# Designing a nanobody against a STAS domain protein

The target is a STAS domain-containing protein from Propionispora. Its binding site combines a helix, a strand and adjoining loops.

Target sequence: MSIWSKLDFRQVTITVSGEMFAEHVDMLKHNLLDRLQYGYHRVLLDMNSVREFPVSLIAVLAELRQRFAKHGGELVIDYQNGMIREWDS

Starting nanobody sequence: QVQLVESGGGLVQAGASLRLSCAASGSISSSSIVAAGWYRQAPGKQRELVAAISWSSGSTNYADSVKGRFTISRDRAKNMVYLQMNSLKPEDTAVYYCNFWYTRGGYLTDSWGQGTQVTVSS

Co-folded model of the target and the binder:
């Protein structure tokens, strides 16, 4: 798994690629919480290059989207360009 | 837009069982749903994960505090998710929220229900 970030007009783009396993979910969670704590309340999570991820990521993303919203911001998740894929555990 | 309606909450004695249900309706199709889950929030505490389920594979994830007692399941034909809660304890008292994740216009997004109260008396 790879994580990349880009700053553009107070929006942070975080790009994740490859296969994501359970241990990577914690890494991503902490990265996103750090961005929120540092004052970046608008984050684009680009997951278009992610092939698979565990259902535990969804639980984390659900909590995080609520936290971003409480700060007046937004966590936006770009995934598979709108195509629906089956998720594996 | 998308509407989620929880049901099945209530007041029960410790050791009892409850089954929560959540139906997703509106501008959502079963083919766009990616995952669903249940969260809970007790007074003065942060909302926490209880259980999540992958829509296609059925793979599950549970909070440690509910493993062995709670079971999440889904009905893909009805766009429904369920939480079977057995051996309930007073510490399970909370408002329970369902959450669905789905794709729309190239984005992965979610919706939340309004919540259903579960109260477990000793």
């Amino acid at each position: 798994m790879s994580i990349w970030s880009k700053l553009d007009f107070r929006q942070v783009t975080i790009t994740v690629s490859g296969e994501m396993f359970a241990e990577h979910v914690d890494m991503l969670k902490h990265n996103l919480l750090d961005r929120l704590q540092y004052g970046y309340h608008r984050v684009l999570l680009d997951m278009n290059s992610v092939r698979e991820f565990p259902v535990s990521l969804i639980a984390v993303l659900a909590e995080l989207r609520q936290r971003f919203a409480k700060h007046g911001g937004e966590l936006v998740i770009d995934y598979q360009n709108g195509m629906i894929r089956e998720w594996d555990s | 837009q998308v509407q989620l309606v929880e049901s099945g909450g209530g007041l029960v004695q410790a050791g009892a069982s409850l089954r929560l249900s959540c139906a997703a309706s509106g501008s959502i199709s079963s083919s766009s749903i990616v995952a669903a889950g249940w969260y809970r929030q007790a007074p003065g505490k942060q909302r926490e994960l209880v259980a999540a389920i992958s829509w296609s594979s059925g793979s599950t994830n549970y909070a440690d505090s509910v493993k062995g007692r709670f079971t999440i399941s889904r009905d893909r034909a009805k766009n429904m998710v369920y939480l079977q809660m057995n051996s309930l304890k007073p510490e399970d008292t909370a408002v329970y929220y369902c959450n669905f994740w789905y794709t729309r216009g190239g984005y992965l997004t979610d919706s939340w229900g309004q919540g259903t109260q579960v109260t477990v008396s000793s």

Numbering is sequential along each chain, not by an antibody scheme. All structures and outcomes here are computed, and none has been measured in an experiment.

Initially, the binder's Tyr39, Leu49, Trp101 and Trp112 rest against the target helix, while its Gly106 and Leu108 form backbone hydrogen bonds with target Tyr79 and Ile77. Each trial edits the binder and is compared with the reference, the best design so far.

## 1. What does Thr103 to Phe do?

The edit is computed to be unfavorable. In CDR3, threonine only grazes target Tyr79. With phenylalanine, the binder cannot be placed reliably, so contacts offer no explanation.

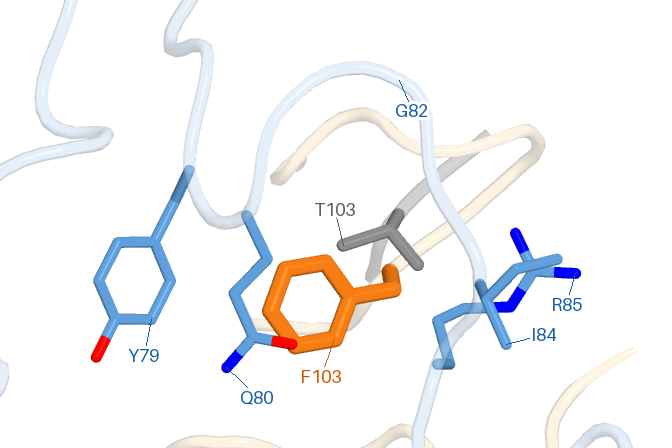
Thr103 to Phe near target Tyr79 and Ile84, with the old side chain gray, the new one orange and target residues blue. In every panel, a dashed line is a polar contact in that particular model; the description keeps to bonds found in a majority of the models.

## 2. How does Ser57 to Gly fare?

It is computed to be neutral, and the reference stays. Neither residue at this CDR2 position contacts the target steadily, though binder Trp112 loses its contact with target Ala62.

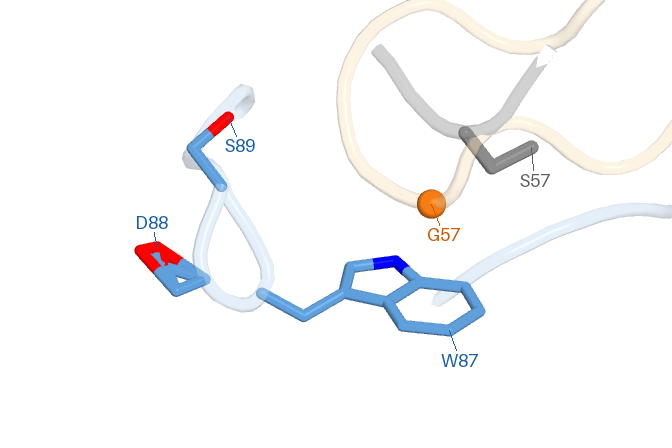
Ser57 to Gly near target Trp87 and Asp88.

## 3. What follows from Gly106 to Leu with Asp110 to Arg?

This CDR3 pair is computed to be neutral and is not kept. The binder docks differently: position 106 trades its backbone hydrogen bond with target Tyr79 for one with Val55. Position 110 loses its salt bridge to target Arg65 and instead hydrogen bonds to the backbone of Asn48, Val50 and Arg51.

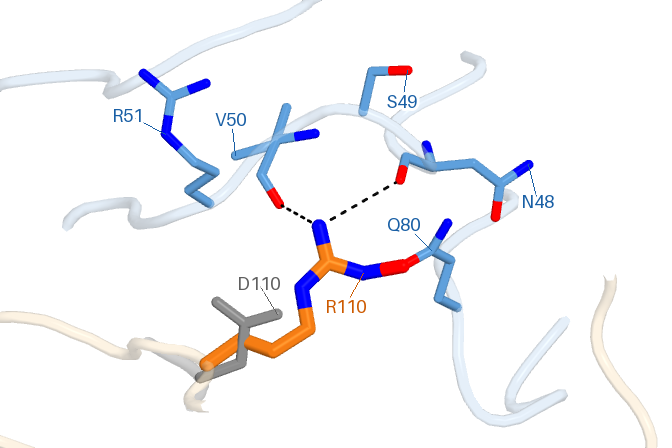
Asp110 to Arg near target Asn48, Val50 and Arg51, with the old binder laid onto the new pose.

## 4. What about Ser32 to Gly with Thr60 to Ile?

The computed result is essentially unchanged, so the reference stands. Position 32 in CDR1 has no steady contact either way, and position 60 in CDR2 still only brushes target Val55.

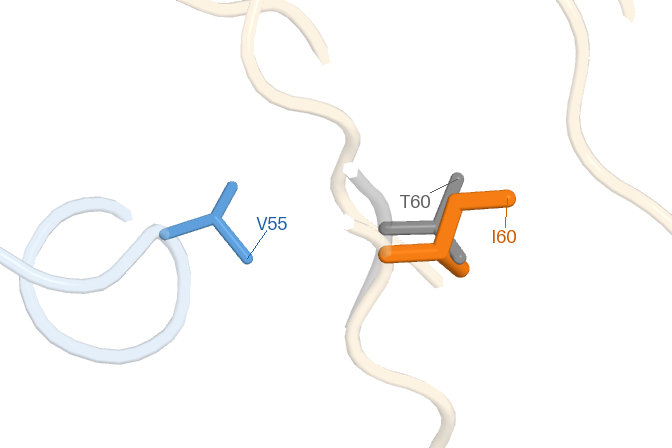
Thr60 to Ile beside target Val55.

## 5. What does Ser56 to Lys do?

This edit is computed to be neutral and is set aside. Neither side chain engages the target steadily, so the added CDR2 charge apparently finds no partner.

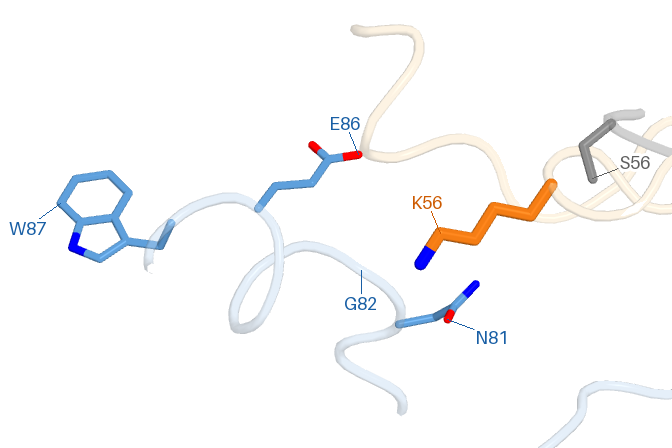
Ser56 to Lys near target Glu86 and Trp87.

## 6. How does Ser56 to Glu with Thr103 to Val fare?

Together they are computed to be neutral, leaving the reference in place. Binder Glu56 also finds no steady partner. Valine, similar in size to threonine but nonpolar, packs against target Tyr79, while binder Trp112 loses target Ala62.

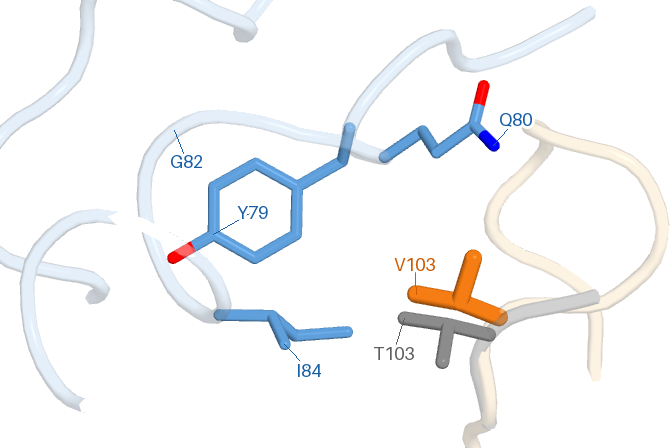
Thr103 to Val near target Tyr79 and Ile84.

## 7. What follows from Leu108 to Met with Asp110 to Ile?

The combination is computed to be unfavorable. In the reference, Leu108 lies against target Ile77 and Tyr79, and Asp110 pairs with target Arg65. The variant has no dependable pose. Isoleucine cannot form that salt bridge, but either edit could be responsible.

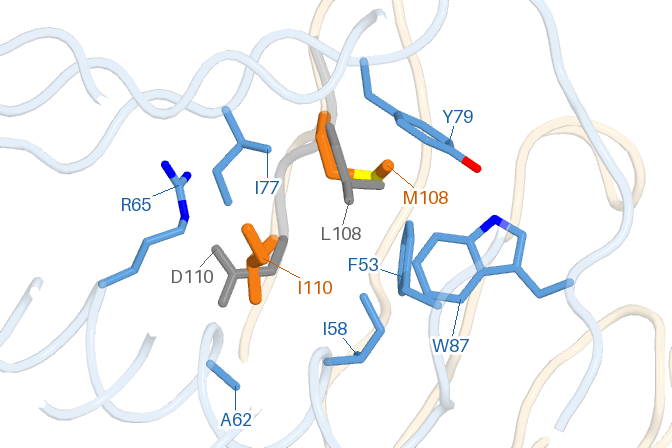
Leu108 to Met and Asp110 to Ile near target Arg65, Ile77 and Tyr79, with the variant laid onto the earlier pose.

## 8. What does Trp101 to Phe do?

The edit is computed to be favorable and gives a new reference. This CDR3 ring keeps target Ile58, Leu61, Ala62 and Arg65 but gives up Ile77, and the pose shifts. The smaller ring may let the binder settle better against the helix.

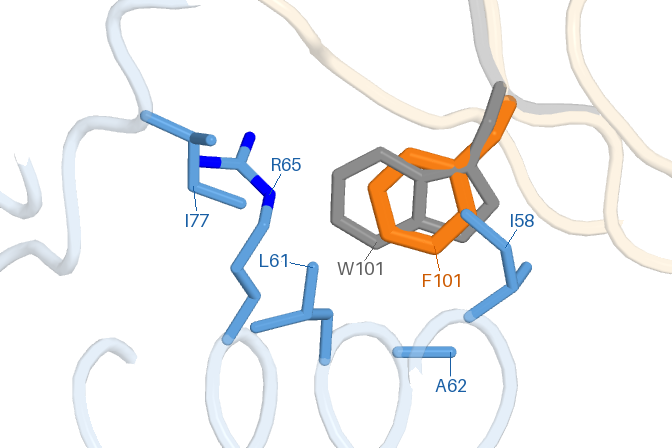
Trp101 to Phe among target Ile58, Leu61, Ala62, Arg65 and Ile77.

## 9. What about Ser54 to Tyr?

It is computed to be unfavorable. In CDR2, serine now makes only glancing contact with target Val55, while tyrosine packs against it. That added contact does not explain the decline.

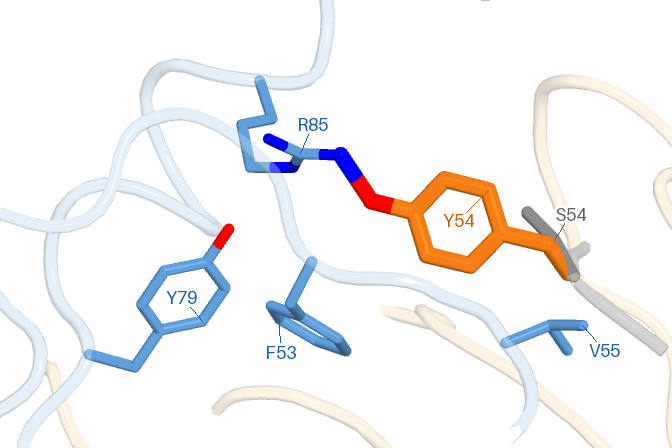
Ser54 to Tyr near target Phe53 and Val55.

## 10. How does Ser54 to Phe with Ser57 to Gly fare?

This pair is computed to be favorable, and both edits carry forward. Where serine skims target Val55, phenylalanine covers Phe53, Pro54, Val55 and Ile58. Binder position 57 still lacks steady contact. This nonpolar patch may suit a ring without tyrosine's hydroxyl, although Phe54 is never tried alone.

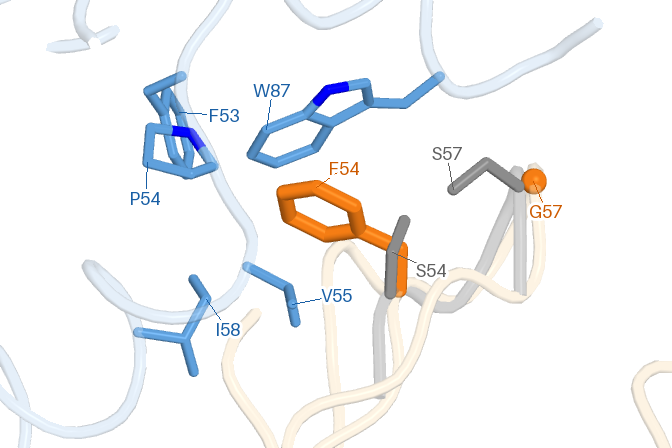
Ser54 to Phe and Ser57 to Gly near target Phe53, Pro54, Val55 and Ile58.

## 11. What follows from Asn61 to Leu with Asn99 to Gly?

The result is computed to be strongly unfavorable. In CDR2, leucine keeps target Ser56 and adds Val55, while in CDR3 glycine loses a faint contact with target Ala62. Binder Tyr39 gains a hydrogen bond to the target's Ala59 backbone, but Phe101 loses target Leu61 and Arg65, and Trp112 loses target Gln66. Looser packing along the helix may explain the drop.

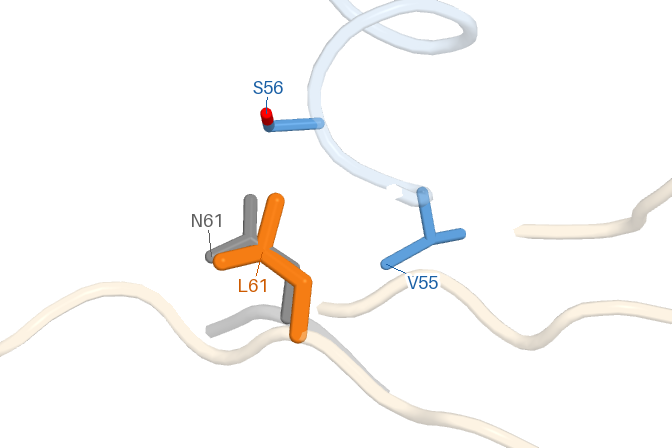
Asn61 to Leu beside target Val55 and Ser56.

## 12. What about Ser59 to Lys with Thr103 to Phe?

These edits are computed to be strongly unfavorable. Ser59 in CDR2 and Thr103 lightly touch target Val55 and Tyr79, respectively. The variant has no reliable pose, and this trial alone cannot separate the edits.

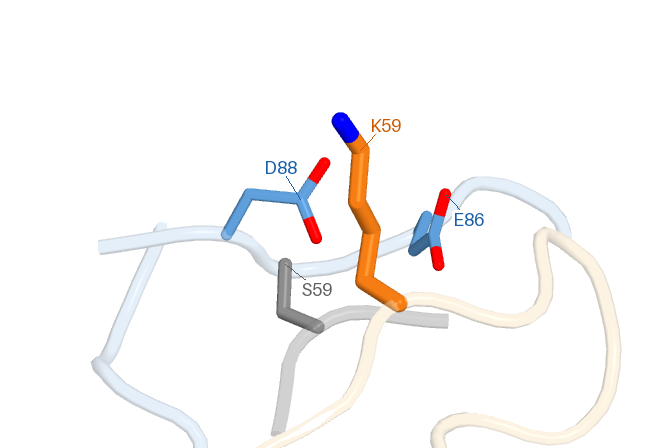
Ser59 to Lys near target Glu86 and Asp88.

## 13. How does Phe54 to Trp with Thr103 to Met fare?

Jointly they are computed to be strongly unfavorable. Tryptophan keeps target Phe53, Val55 and Ile58, loses Pro54, and reaches Ile84 and Trp87. Methionine presses on target Tyr79, while binder Trp112 loses target Gln66. Either larger side chain might disturb the fit.

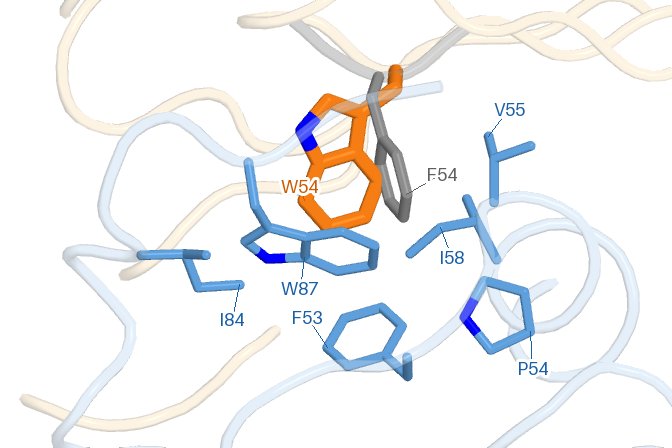
Phe54 to Trp among target Phe53, Val55, Ile58, Ile84 and Trp87.

## 14. What does Thr103 to Phe do on this reference?

It is computed to be strongly unfavorable, even though the ring packs against target Tyr79, which threonine hardly reaches. Since valine is tolerated in trial 6, while every variant with phenylalanine or methionine here falls behind, this position probably has little room for bulk.

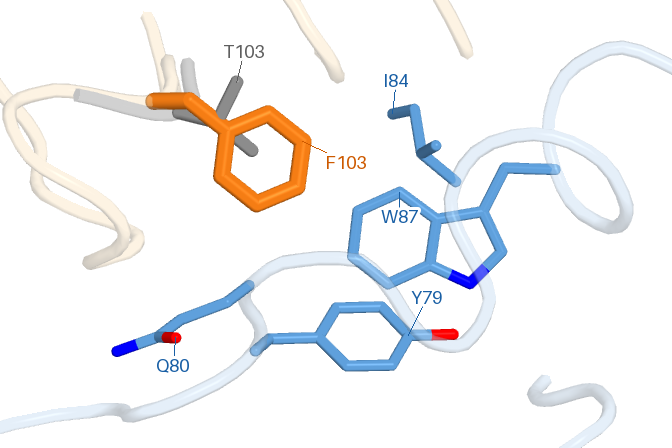
Thr103 to Phe near target Tyr79 and Trp87.

## 15. What about Ser59 to Lys alone?

The edit is computed to be neutral and is not retained. Lysine lies against target Val55 more fully than serine, and binder Asn61 also gains that contact. This points to Phe103 as the main cause of the drop in trial 12.

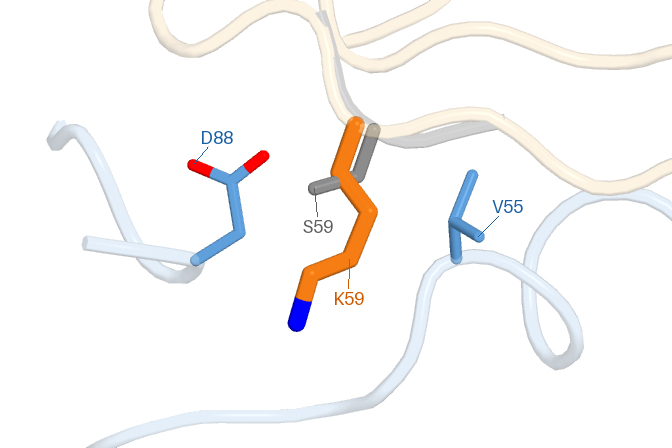
Ser59 to Lys near target Val55 and Asp88.

## 16. What follows from Gly57 to Leu with Thr60 to Leu?

The pair is computed to be unfavorable. Leu57 meets target Glu86, where glycine has no steady contact. Position 60 still just grazes target Val55, which binder Asn61 now contacts. A greasy side chain against a charged one may be costly, but neither edit is isolated.

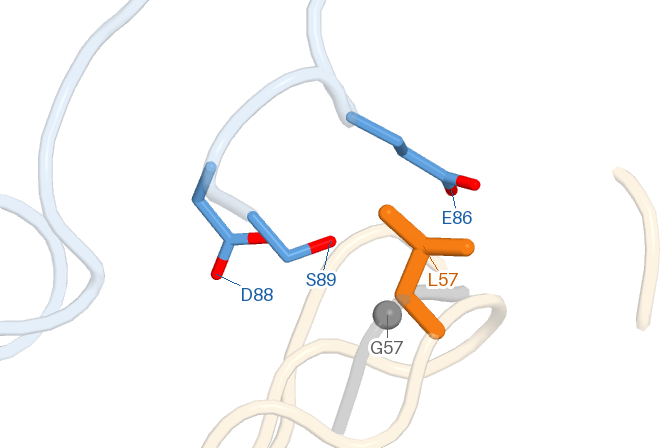
Gly57 to Leu near target Glu86 and Asp88.

## 17. How does Ile53 to Met with Thr109 to Asp fare?

The combination is computed to be favorable and becomes the reference. Position 53 in CDR2 remains at the fringe of target Val55. In CDR3, aspartate turns threonine's hydrogen bond with target Arg65 into a salt bridge. Charge pairing is a plausible cause, though methionine may contribute.

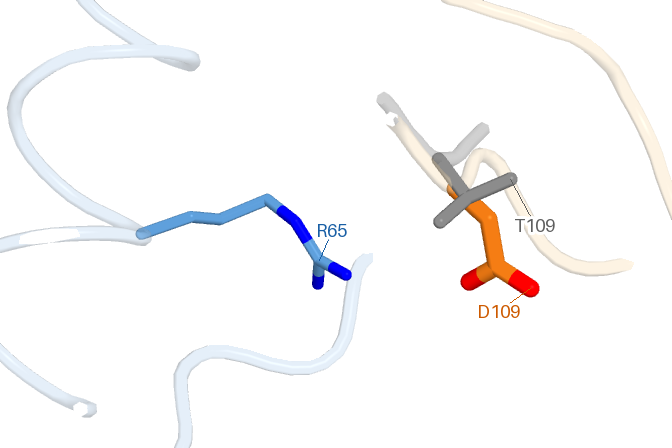
Thr109 to Asp beside target Arg65.

## What does this target want from a binder?

The best design comes from trial 17 and carries Ile53 to Met, Ser54 to Phe, Ser57 to Gly, Trp101 to Phe and Thr109 to Asp. It is computed to be far more favorable than the start, with a confidently predicted interface.

Final nanobody sequence: QVQLVESGGGLVQAGASLRLSCAASGSISSSSIVAAGWYRQAPGKQRELVAAMFWSGGSTNYADSVKGRFTISRDRAKNMVYLQMNSLKPEDTAVYYCNFFYTRGGYLDDSWGQGTQVTVSS

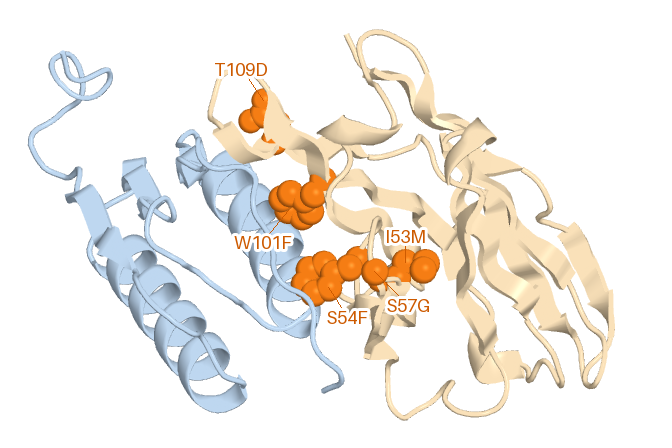
The final complex, with the target pale blue, the binder pale orange and side chains that differ from the start as orange spheres.

The predictions favor phenylalanine at two binder positions: 101, against the target helix from Ile58 to Arg65, and 54, against the nonpolar patch around target Phe53, Val55 and Ile58. Binder Tyr39, Leu49 and Trp112 add nonpolar packing along the helix.

They also favor acidic residues at binder positions 109 and 110, both paired with target Arg65. Binder Gly106 and Leu108 hold the strand and adjoining loop through backbone hydrogen bonds to target Ile77, Tyr79 and Gln80. In the final model, small CDR2 residues add hydrogen bonds, from the Gly57 and Gly58 backbones to target Glu86 and from Ser59 to the target's Trp87 backbone.

The predictions argue against bulk at binder position 103 and tyrosine at 54. Tryptophan at 54, leucine at 57 or 61, glycine at 99 and isoleucine at 110 are also suspect, though each appears only in a paired edit. Extra contact alone does not ensure better predicted binding.